Reading an antibody interface with a sulfurtransferase, step by step

The starting design is an antibody Fv that sits against a mostly helical patch of a sulfurtransferase from Pseudomonadota.

Target sequence: MALQLDNRTIALDNDGFLRHTDDWTPELAHLIARELVGVELGEDHWPVLTLLRELYFDYDLAPANRQLVKAVRERLGRDKGSSIYLMSLFGGSPAKDAARIAGLPKPPHCL

Starting design: VH: QVQLVQSGAEVKKPGASVKVSCKAFGYTFTSSAIHWVRQAPGQGLEWVGWIIIVLDVTNYAQKFQGRVTMTRDTSISTAYMELSRLRSDDTAVYYCARADGGSMSLDIWGQGTMVTVSS VL: DIQMTQSPSSVSASVGDRVTIACRASESIGTSLNWYQQRPGKAPQLLIYAASSLQSGVPSRFSGSGSGTDFTLTINSLQPEDFATYYCQQGRGGRLTFGGGTKLEIK

Predicted starting complex, target first:
């Protein structure tokens, strides 16, 4: 699978995850969100995406939905630390779709 | 004032265990990770592991895997490191340190706990 | 694990000198490189985070640079209180590693 961005071909796996994590840019995040997830990224998405990238690239942690909810609650506030809030941003599989948009590789057990 | 305060010095025999405490003050304990770093006399810094406080998720340096356990009690804002099957080369000052945010920078350090293992 | 090679292992310098300390990672770590100062008998203190960002309260004579594998700490106009050991530390990949340290001695 591939996406086109500014004359670049971006390689994705069959589930829509980046094959090469160094390809990621904020512009690519917008493209993935729109084309693969069906969302337009706004101000409320970016703190969650930034948190996901920190957890993965600093801690080698690809959080499941429950772990992401806990981390969002602590970092961003209790009013945002819910499955319903994350689903309002990223849809029915928020940890999976947010990881896709954040440019993380496919997690082994994120289904 | 943001600070980490550690338990006092310990003297142990080979084969024993030690549990060092690290109490946090002046910030939201659950918003951080706590790292443990040791320094043998006259030697450099050696990372032991971390715990992400809110998630209760740990990661240990390979050298300590199977001998170290990191825990926390959020009700008293305290992290713990337990090291078992002590040997003389475990003699070191053990520090806890806060990582708050990205890059895994350790911005607040405890005063250190001297652990002496002697036969 | 990512290996961090720090050089020199020690350096002697005079007050007012410029000192540069190097740190090399065994693989690219982007800008996930931090610098610490440790005075004798004290806990380490963070100086520089994210390769080049100065920690709050650290004098501007300290600066950091680099990305990828090669990083430097520079101390301009060395002061008597800068007599310490300096460590670099990488923060990528879920495991930390420190450089071996550089002992800065005043002549």
């Amino acid at each position: 699978m591939a996406l086109q961005l500014d004359n670049r071909t971006i390689a994705l796996d069959n589930d829509g995850f980046l094959r090469h994590t160094d390809d990621w840019t904020p512009e690519l995040a917008h493209l993935i969100a729109r084309e693969l997830v069906g969302v337009e990224l706004g101000e409320d998405h970016w703190p969650v995406l930034t948190l996901l990238r920190e957890l993965y690239f600093d801690y080698d942690l690809a959080p499941a939905n429950r772990q992401l909810v806990k981390a969002v609650r602590e970092r961003l506030g209790r009013d945002k630390g819910s499955s319903i809030y994350l689903m309002s941003l990223f849809g029915g599989s928020p940890a999976k779709d947010a990881a896709r948009i954040a440019g993380l590789p496919k997690p082994p057990h994120c289904l | 004032q943001v600070q980490l305060v550690q338990s006092g010095a310990e003297v142990k025999k080979p084969g024993a265990s030690v549990k060092v405490s690290c109490k946090a003050f002046g910030y939201t304990f659950t918003s951080s990770a706590i790292h443990w770093v040791r320094q043998a006399p006259g030697q450099g810094l050696e990372w032991v592991g971390w715990i992400i406080i809110v998630l209760d998720v740990t990661n240990y340096a390979q050298k300590f895997q199977g001998r170290v356990t990191m825990t926390r009690d959020t009700s008293i804002s305290t992290a713990y490191m337990e090291l078992s099957r002590l040997r003389s080369d475990d003699t070191a000052v053990y520090y806890c340190a806060r990582a708050d945010g990205g890059s895994m920078s350790l911005d607040i350090w405890g005063q250190g706990t001297m652990v002496t293992v002697s036969s | 694990d990512i290996q961090m090679t720090q050089s020199p292992s020690s350096v002697s310098a005079s007050v007012g000198d410029r000192v540069t300390i190097a740190c090399r990672a065994s693989e690219s770590i982007g800008t996930s490189l931090n610098w610490y100062q440790q005075r004798p008998g004290k806990a380490p203190q963070l100086l520089i985070y994210a390769a080049s960002s100065l920690q709050s309260g650290v004098p501007s004579r300290f600066s950091g640079s680099g990305s990828g594998t090669d990083f430097t700490l520079t101390i301009n106009s060395l002061q008597p209180e800068d007599f310490a050991t300096y460590y670099c530390q990488q923060g990528r990949g879920g495991r930390l590693t420190f450089g071996g340290g550089t002992k800065l001695e005043i002549k």

Binder residues are marked VH or VL and numbered sequentially along each chain; unmarked residues are the target's. VH A33, W50, I52 and M104 gather around the target's Y59. Next door, D58 hydrogen-bonds to the backbones of VH S103 and VL G94. Further along, VH T30, S31 and V54 meet the target's E74, while VH L55 rests against Q67 and K70.

Every structure and effect on binding here comes from computer prediction, and none has been measured. Each step is compared with the reference, the best design so far.

Step 1. VH M104L replaces a CDR-H3 methionine lying against D58 and Y59. Q: If we swap it in, does the binder hold the target any differently? A: Yes, it is predicted to lose hold. The variant has no reliable pose. Branched leucine may fit poorly where flexible methionine can bend into place.

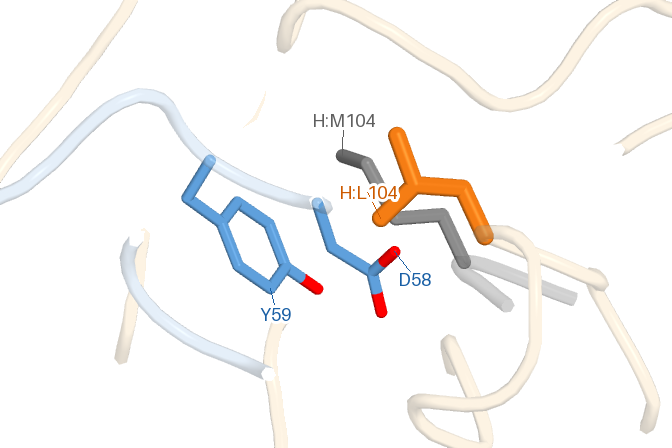
VH M104L beside D58 and Y59, with the old side chain gray, the new one orange and target residues blue. Here and below, any dashes link polar atoms that lie close in one sampled model; the description keeps to bonds found in a majority of the models.

Step 2. VL G91H replaces a CDR-L3 glycine that grazes D58. Q: Is binding lost? A: Yes, predicted binding declines. The binder cannot be placed with confidence, perhaps because the loop lacks room for a ring here.

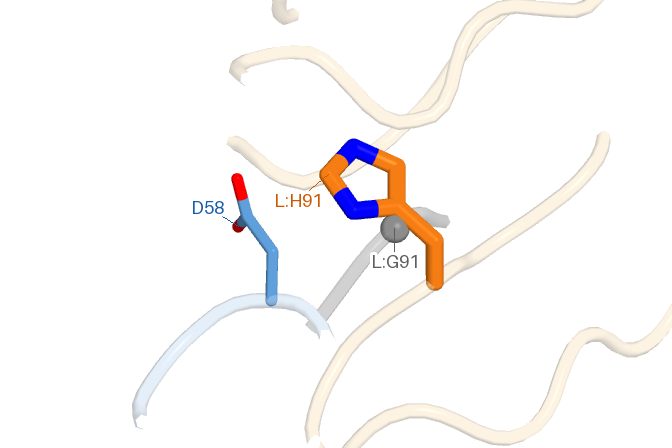
VL G91H with the target's D58.

Step 3. VH G101N adds an amide to CDR-H3, where glycine brushes E54 and D58. Q: We need a binder at least as good as the reference. Does this clear the bar? A: Yes, it roughly matches it in the prediction. Asparagine lightly touches E54 and R75, and the VH G102 backbone gains a hydrogen bond to E54. These contacts apparently add little, and the reference stays.

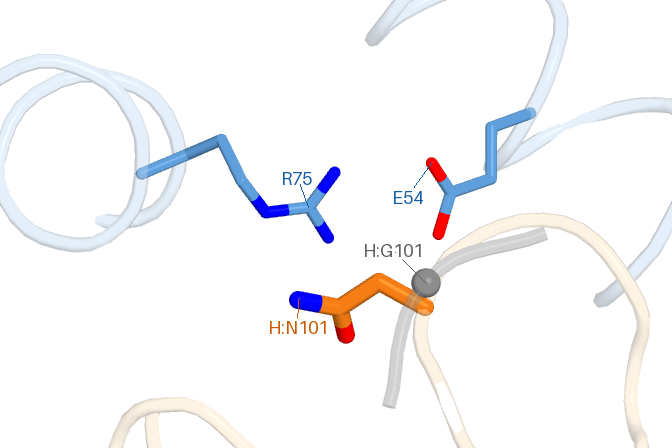
VH G101N with the target's E54 and R75.

Step 4. VH W50Y changes a CDR-H2 tryptophan pressed against Y59. Q: Would this variant be preferred for engaging the target? A: No, the reference is predicted to bind better. No dependable pose emerges. Tyrosine is still aromatic, but may be too small to cover Y59 as tryptophan does.

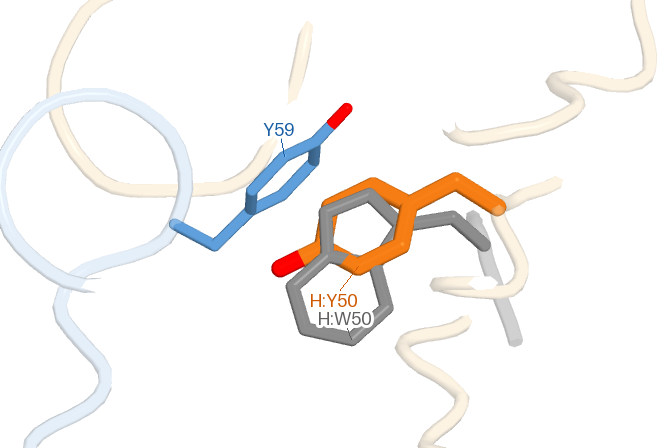
VH W50Y with the target's Y59.

Step 5. VH D100E lengthens a CDR-H3 acid that has no consistent target contact. Q: Would it hurt how the binder sticks? A: No, it is actually predicted to help. Glutamate makes no consistent contact either, so the contacts do not explain the gain. This variant becomes the reference.

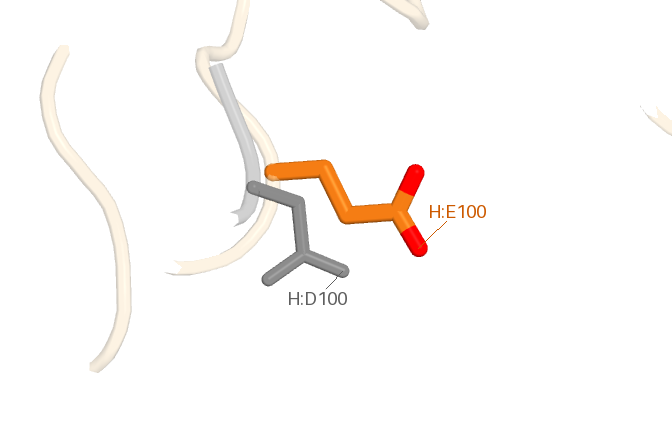
VH D100E, with no target residue close enough to draw.

Step 6. VL R92K replaces a CDR-L3 arginine that skims F57 and D58. Q: Is this neutral as far as binding goes? A: No, it is predicted to be highly detrimental. The pose becomes uncertain although the positive charge is kept. Arginine's reach or its flat, hydrogen-bonding tip may matter.

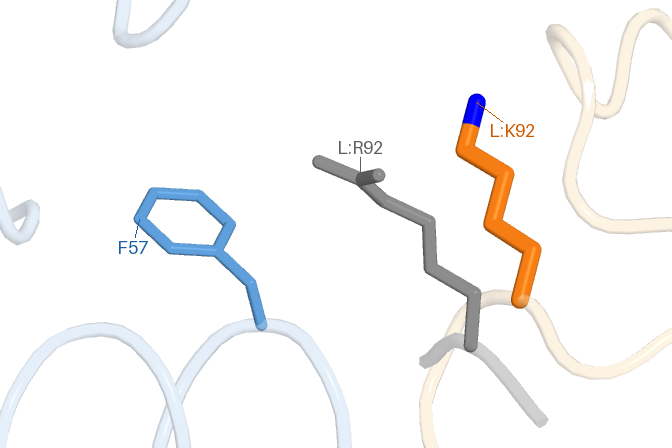
VL R92K with the target's F57.

Step 7. VH G102E + VL G93V replaces two glycines: the first grazes D58, and the second shares a backbone-to-backbone hydrogen bond with F57. Q: With both swapped in, does the binder hold on any differently? A: Yes, its predicted hold is far weaker. There is no trustworthy pose. Either side chain could crowd its loop, and glutamate could repel D58, but this step cannot separate the two replacements.

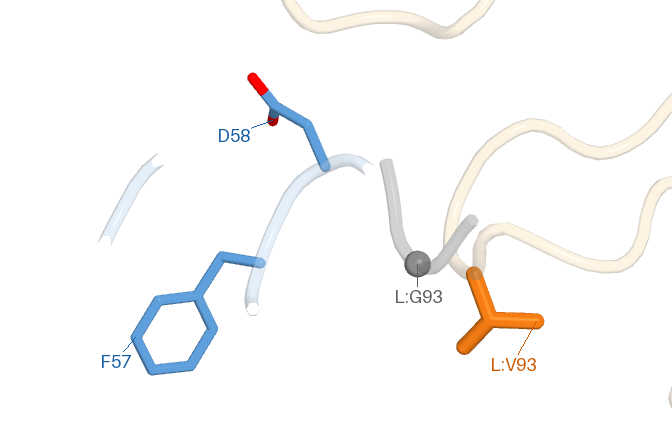
VL G93V with the target's F57 and D58.

Step 8. VH V57A trims a CDR-H2 valine that just reaches Q67. Q: Is binding lost with this replacement? A: Yes, predicted binding declines sharply. The binder finds no convincing position. So faint a contact hardly explains this, though valine may help support its own loop.

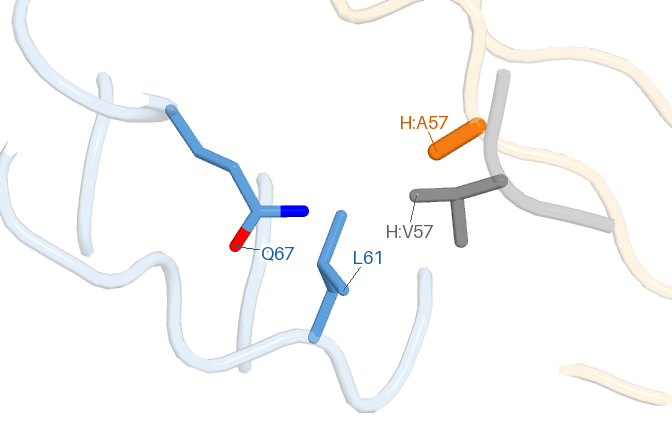
VH V57A with the target's L61 and Q67.

Step 9. VL S32N enlarges a CDR-L1 serine with no lasting target contact. Q: Is this variant at least as good as the reference? A: No, it is predicted to fall far short. Its placement is unreliable, and the contacts offer no explanation.

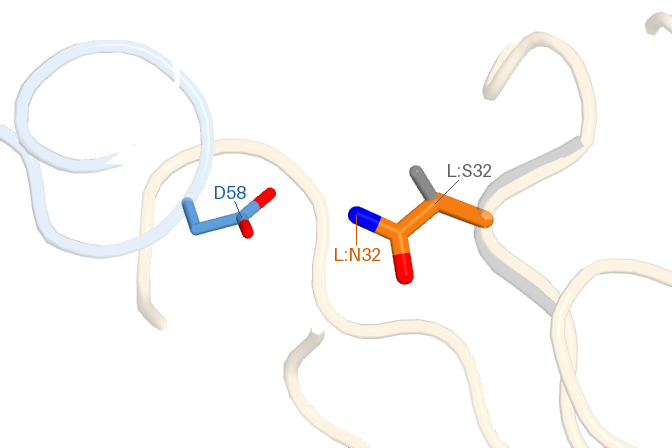
VL S32N laid onto the earlier design's pose, with the target's D58.

Step 10. VL G94S replaces the CDR-L3 glycine whose backbone hydrogen-bonds to that of D58. Q: Would serine be preferred for engaging the target? A: No, the reference is expected to bind far better. The variant has no clear pose. The backbone pairing may require a bend or a close approach that glycine allows more easily.

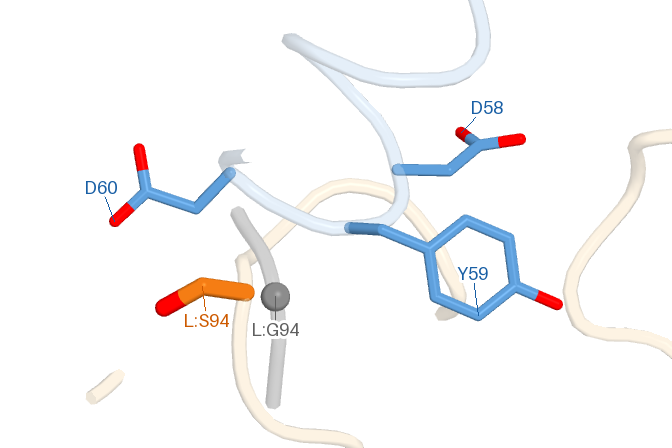
VL G94S laid onto the earlier design's pose, with the target's D58, Y59 and D60.

Step 11. VH G102V, on its own, replaces the CDR-H3 glycine that grazes D58. Q: Would it hurt how the binder sticks? A: Yes, it is predicted to hurt badly. The pose is unresolved. Together with the glutamate variant in step 7, this suggests the loop needs glycine's small size or flexibility here.

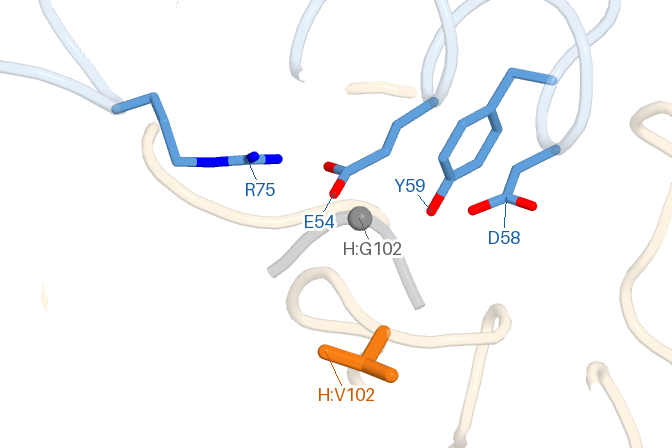
VH G102V laid onto the earlier design's pose, with the target's E54, D58, Y59 and R75.

Step 12. VL G91S puts a small polar side chain in place of the glycine that brushes D58. Q: Is the change neutral for binding? A: No, the computed effect is strongly detrimental. As with histidine, no reliable pose appears. Since even serine fares poorly, the position may need glycine's backbone freedom or have almost no spare room.

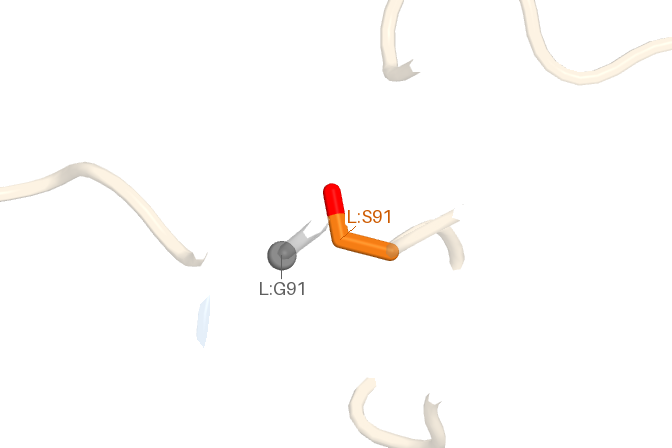
VL G91S, with no target residue close enough to draw.

Step 13. VH G101I adds a branched hydrocarbon where the current reference's glycine has no persistent target contact. Q: If we swap it in, does the hold on the target change? A: Yes, the binder is predicted to hold on far better. Isoleucine settles against A71, and its backbone hydrogen-bonds to R75. Y59 also gains packing from VH H35 and a hydrogen bond from the VH S103 backbone. A hydrophobic side chain probably anchors the loop on the small, nonpolar A71 in a way that polar asparagine does not. This is the new reference.

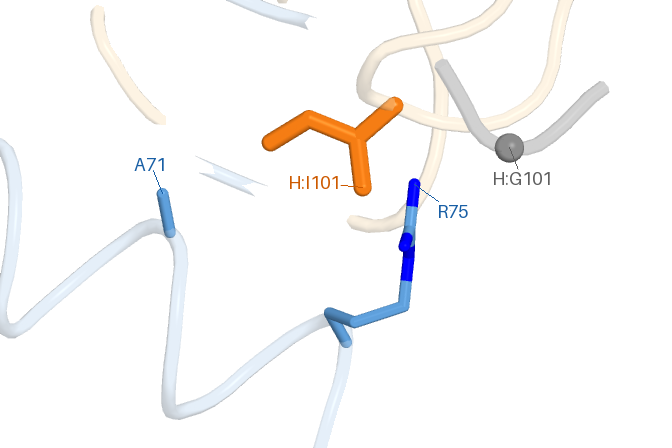
VH G101I with the target's A71 and R75, the old binder laid onto the new pose.

Step 14. VH A33L enlarges a CDR-H1 alanine that sits against Y59. Q: Would this variant be preferred over the reference? A: No, the reference binds far better in the prediction. Leucine still touches Y59, VH S31 gains packing and a backbone hydrogen bond with E74, and VH V57 meets L61. However, VH H35 loses its hydrogen bond and packing with Y59, and VH L55 leaves K70. The extra bulk likely pushes Y59 away from the histidine.

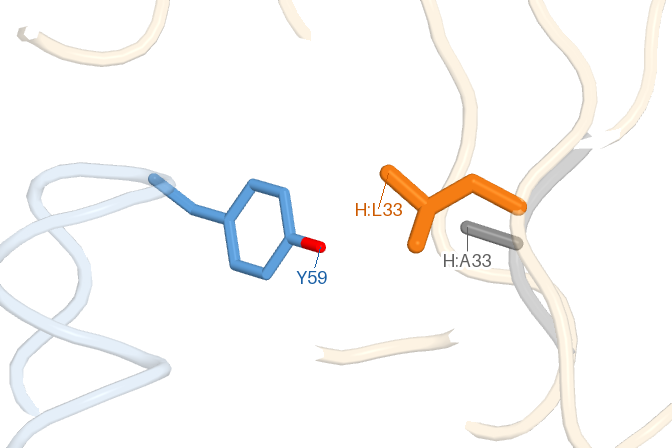
VH A33L with the target's Y59.

Step 15. VH M104Y puts an aromatic ring where methionine contacts D58 and Y59. Q: Does it clear the bar set by the reference? A: No, its predicted binding falls far short. The complex cannot be modelled confidently. A rigid ring, like leucine's branch, may not fit a space suited to a slender chain.

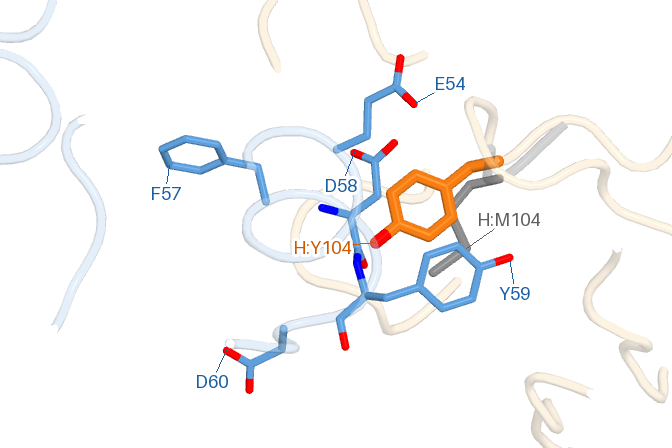
VH M104Y laid onto the earlier design's pose, with the target's E54, F57, D58, Y59 and D60.

Step 16. VH I101L + VL L96M changes the isoleucine that touches A71 and bonds through its backbone to R75, plus a CDR-L3 leucine with no regular target contact. Q: Would the pair be preferred for engaging the target? A: Yes, it is predicted to bind better. VH L101 keeps both contacts, VL M96 still has no regular one, and VH S31 gains a hydrogen bond to E74. Leucine may sit more comfortably on the helix, or methionine may adjust packing within the Fv, but neither is tested alone. Both carry forward into the reference.

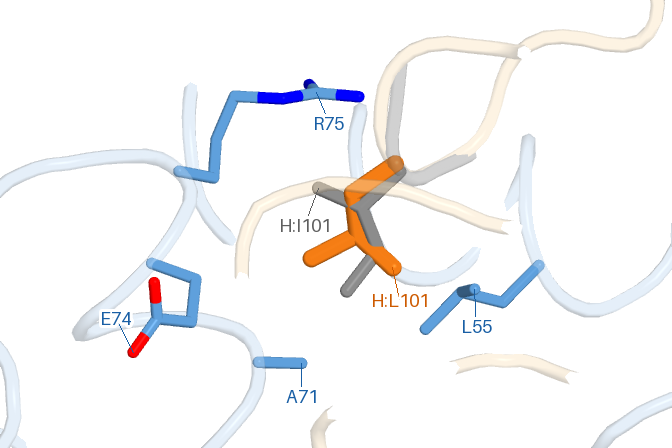
VH I101L with the target's L55, A71, E74 and R75.

Step 17. VH H35V replaces a CDR-H1 histidine that both hydrogen-bonds to Y59 and leans on it. Q: Would this hurt how the binder sticks? A: Yes, it is predicted to hurt a great deal. Valine makes no stable target contact. The VH G102 backbone gains a hydrogen bond to D58, but VH S31 loses its bond to E74, and VH L101 lets go of A71 and R75. Histidine's grip on Y59 seems to align other parts of the interface too.

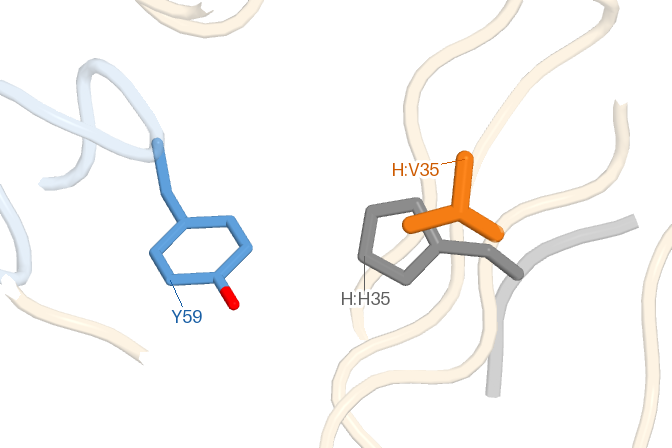
VH H35V with the target's Y59.

Step 18. VH M104Y is now made in the updated reference, where methionine still lies against D58 and Y59. Q: Is it neutral in this setting? A: No, it is again predicted to be severely detrimental. The pose remains uncertain, suggesting that the step 16 replacements do not make room for the ring.

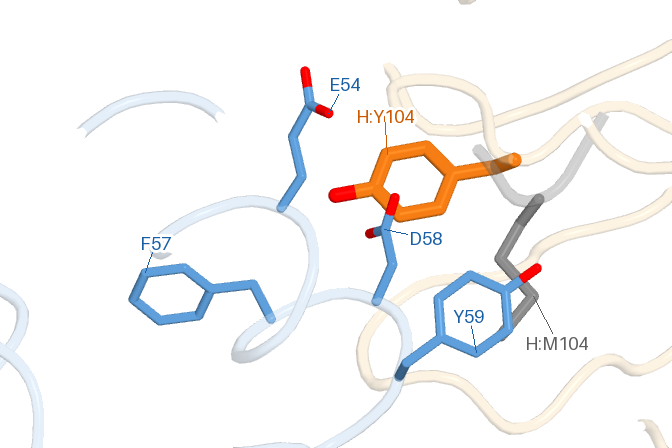
VH M104Y laid onto the earlier design's pose, with the target's E54, F57, D58 and Y59.

The best design of the series is the step 16 variant, which differs from the start by VH D100E + VH G101L + VL L96M. It is predicted to bind far better than the starting design, and its interface is modelled with confidence.

Final design: VH: QVQLVQSGAEVKKPGASVKVSCKAFGYTFTSSAIHWVRQAPGQGLEWVGWIIIVLDVTNYAQKFQGRVTMTRDTSISTAYMELSRLRSDDTAVYYCARAELGSMSLDIWGQGTMVTVSS VL: DIQMTQSPSSVSASVGDRVTIACRASESIGTSLNWYQQRPGKAPQLLIYAASSLQSGVPSRFSGSGSGTDFTLTINSLQPEDFATYYCQQGRGGRMTFGGGTKLEIK

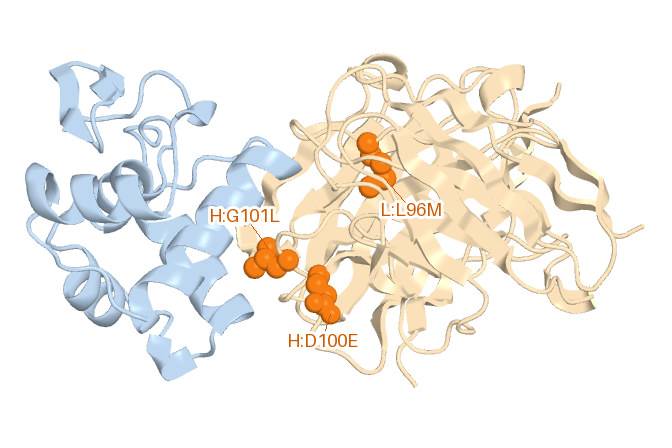
The whole final complex, with the target pale blue, the binder pale orange and the side chains that differ from the start as orange spheres.

What does this target want from a binder? The predictions favor a close-fitting pocket for Y59: small VH A33, hydrogen-bonding VH H35, broad aromatic VH W50, hydrophobic VH I52 and flexible VH M104. Along the neighbouring helix, they favor leucine or isoleucine at VH 101, touching A71 while its backbone bonds to R75. The best design also places the small polar VH T30 and S31 at the target's E74, and the nonpolar VH V54 and L55 against the target's K70, though none of these is varied.

Around F57 and D58, the predictions favor glycine-rich loops, with VL G93 and G94 pairing backbone to backbone with the target. They argue against adding side chains at VL 91, VL 94 and VH 102; VL G93 is changed only as part of a pair. They also disfavor more bulk at VH 33, smaller residues at VH 35 and VH 50, and a branch or ring at VH 104.

Finally, little contact does not mean a position is free to change. The predictions favor glutamate over aspartate at VH 100, and they favor keeping VH V57, VL S32 and VL R92, where even modest replacements carry a large computed cost.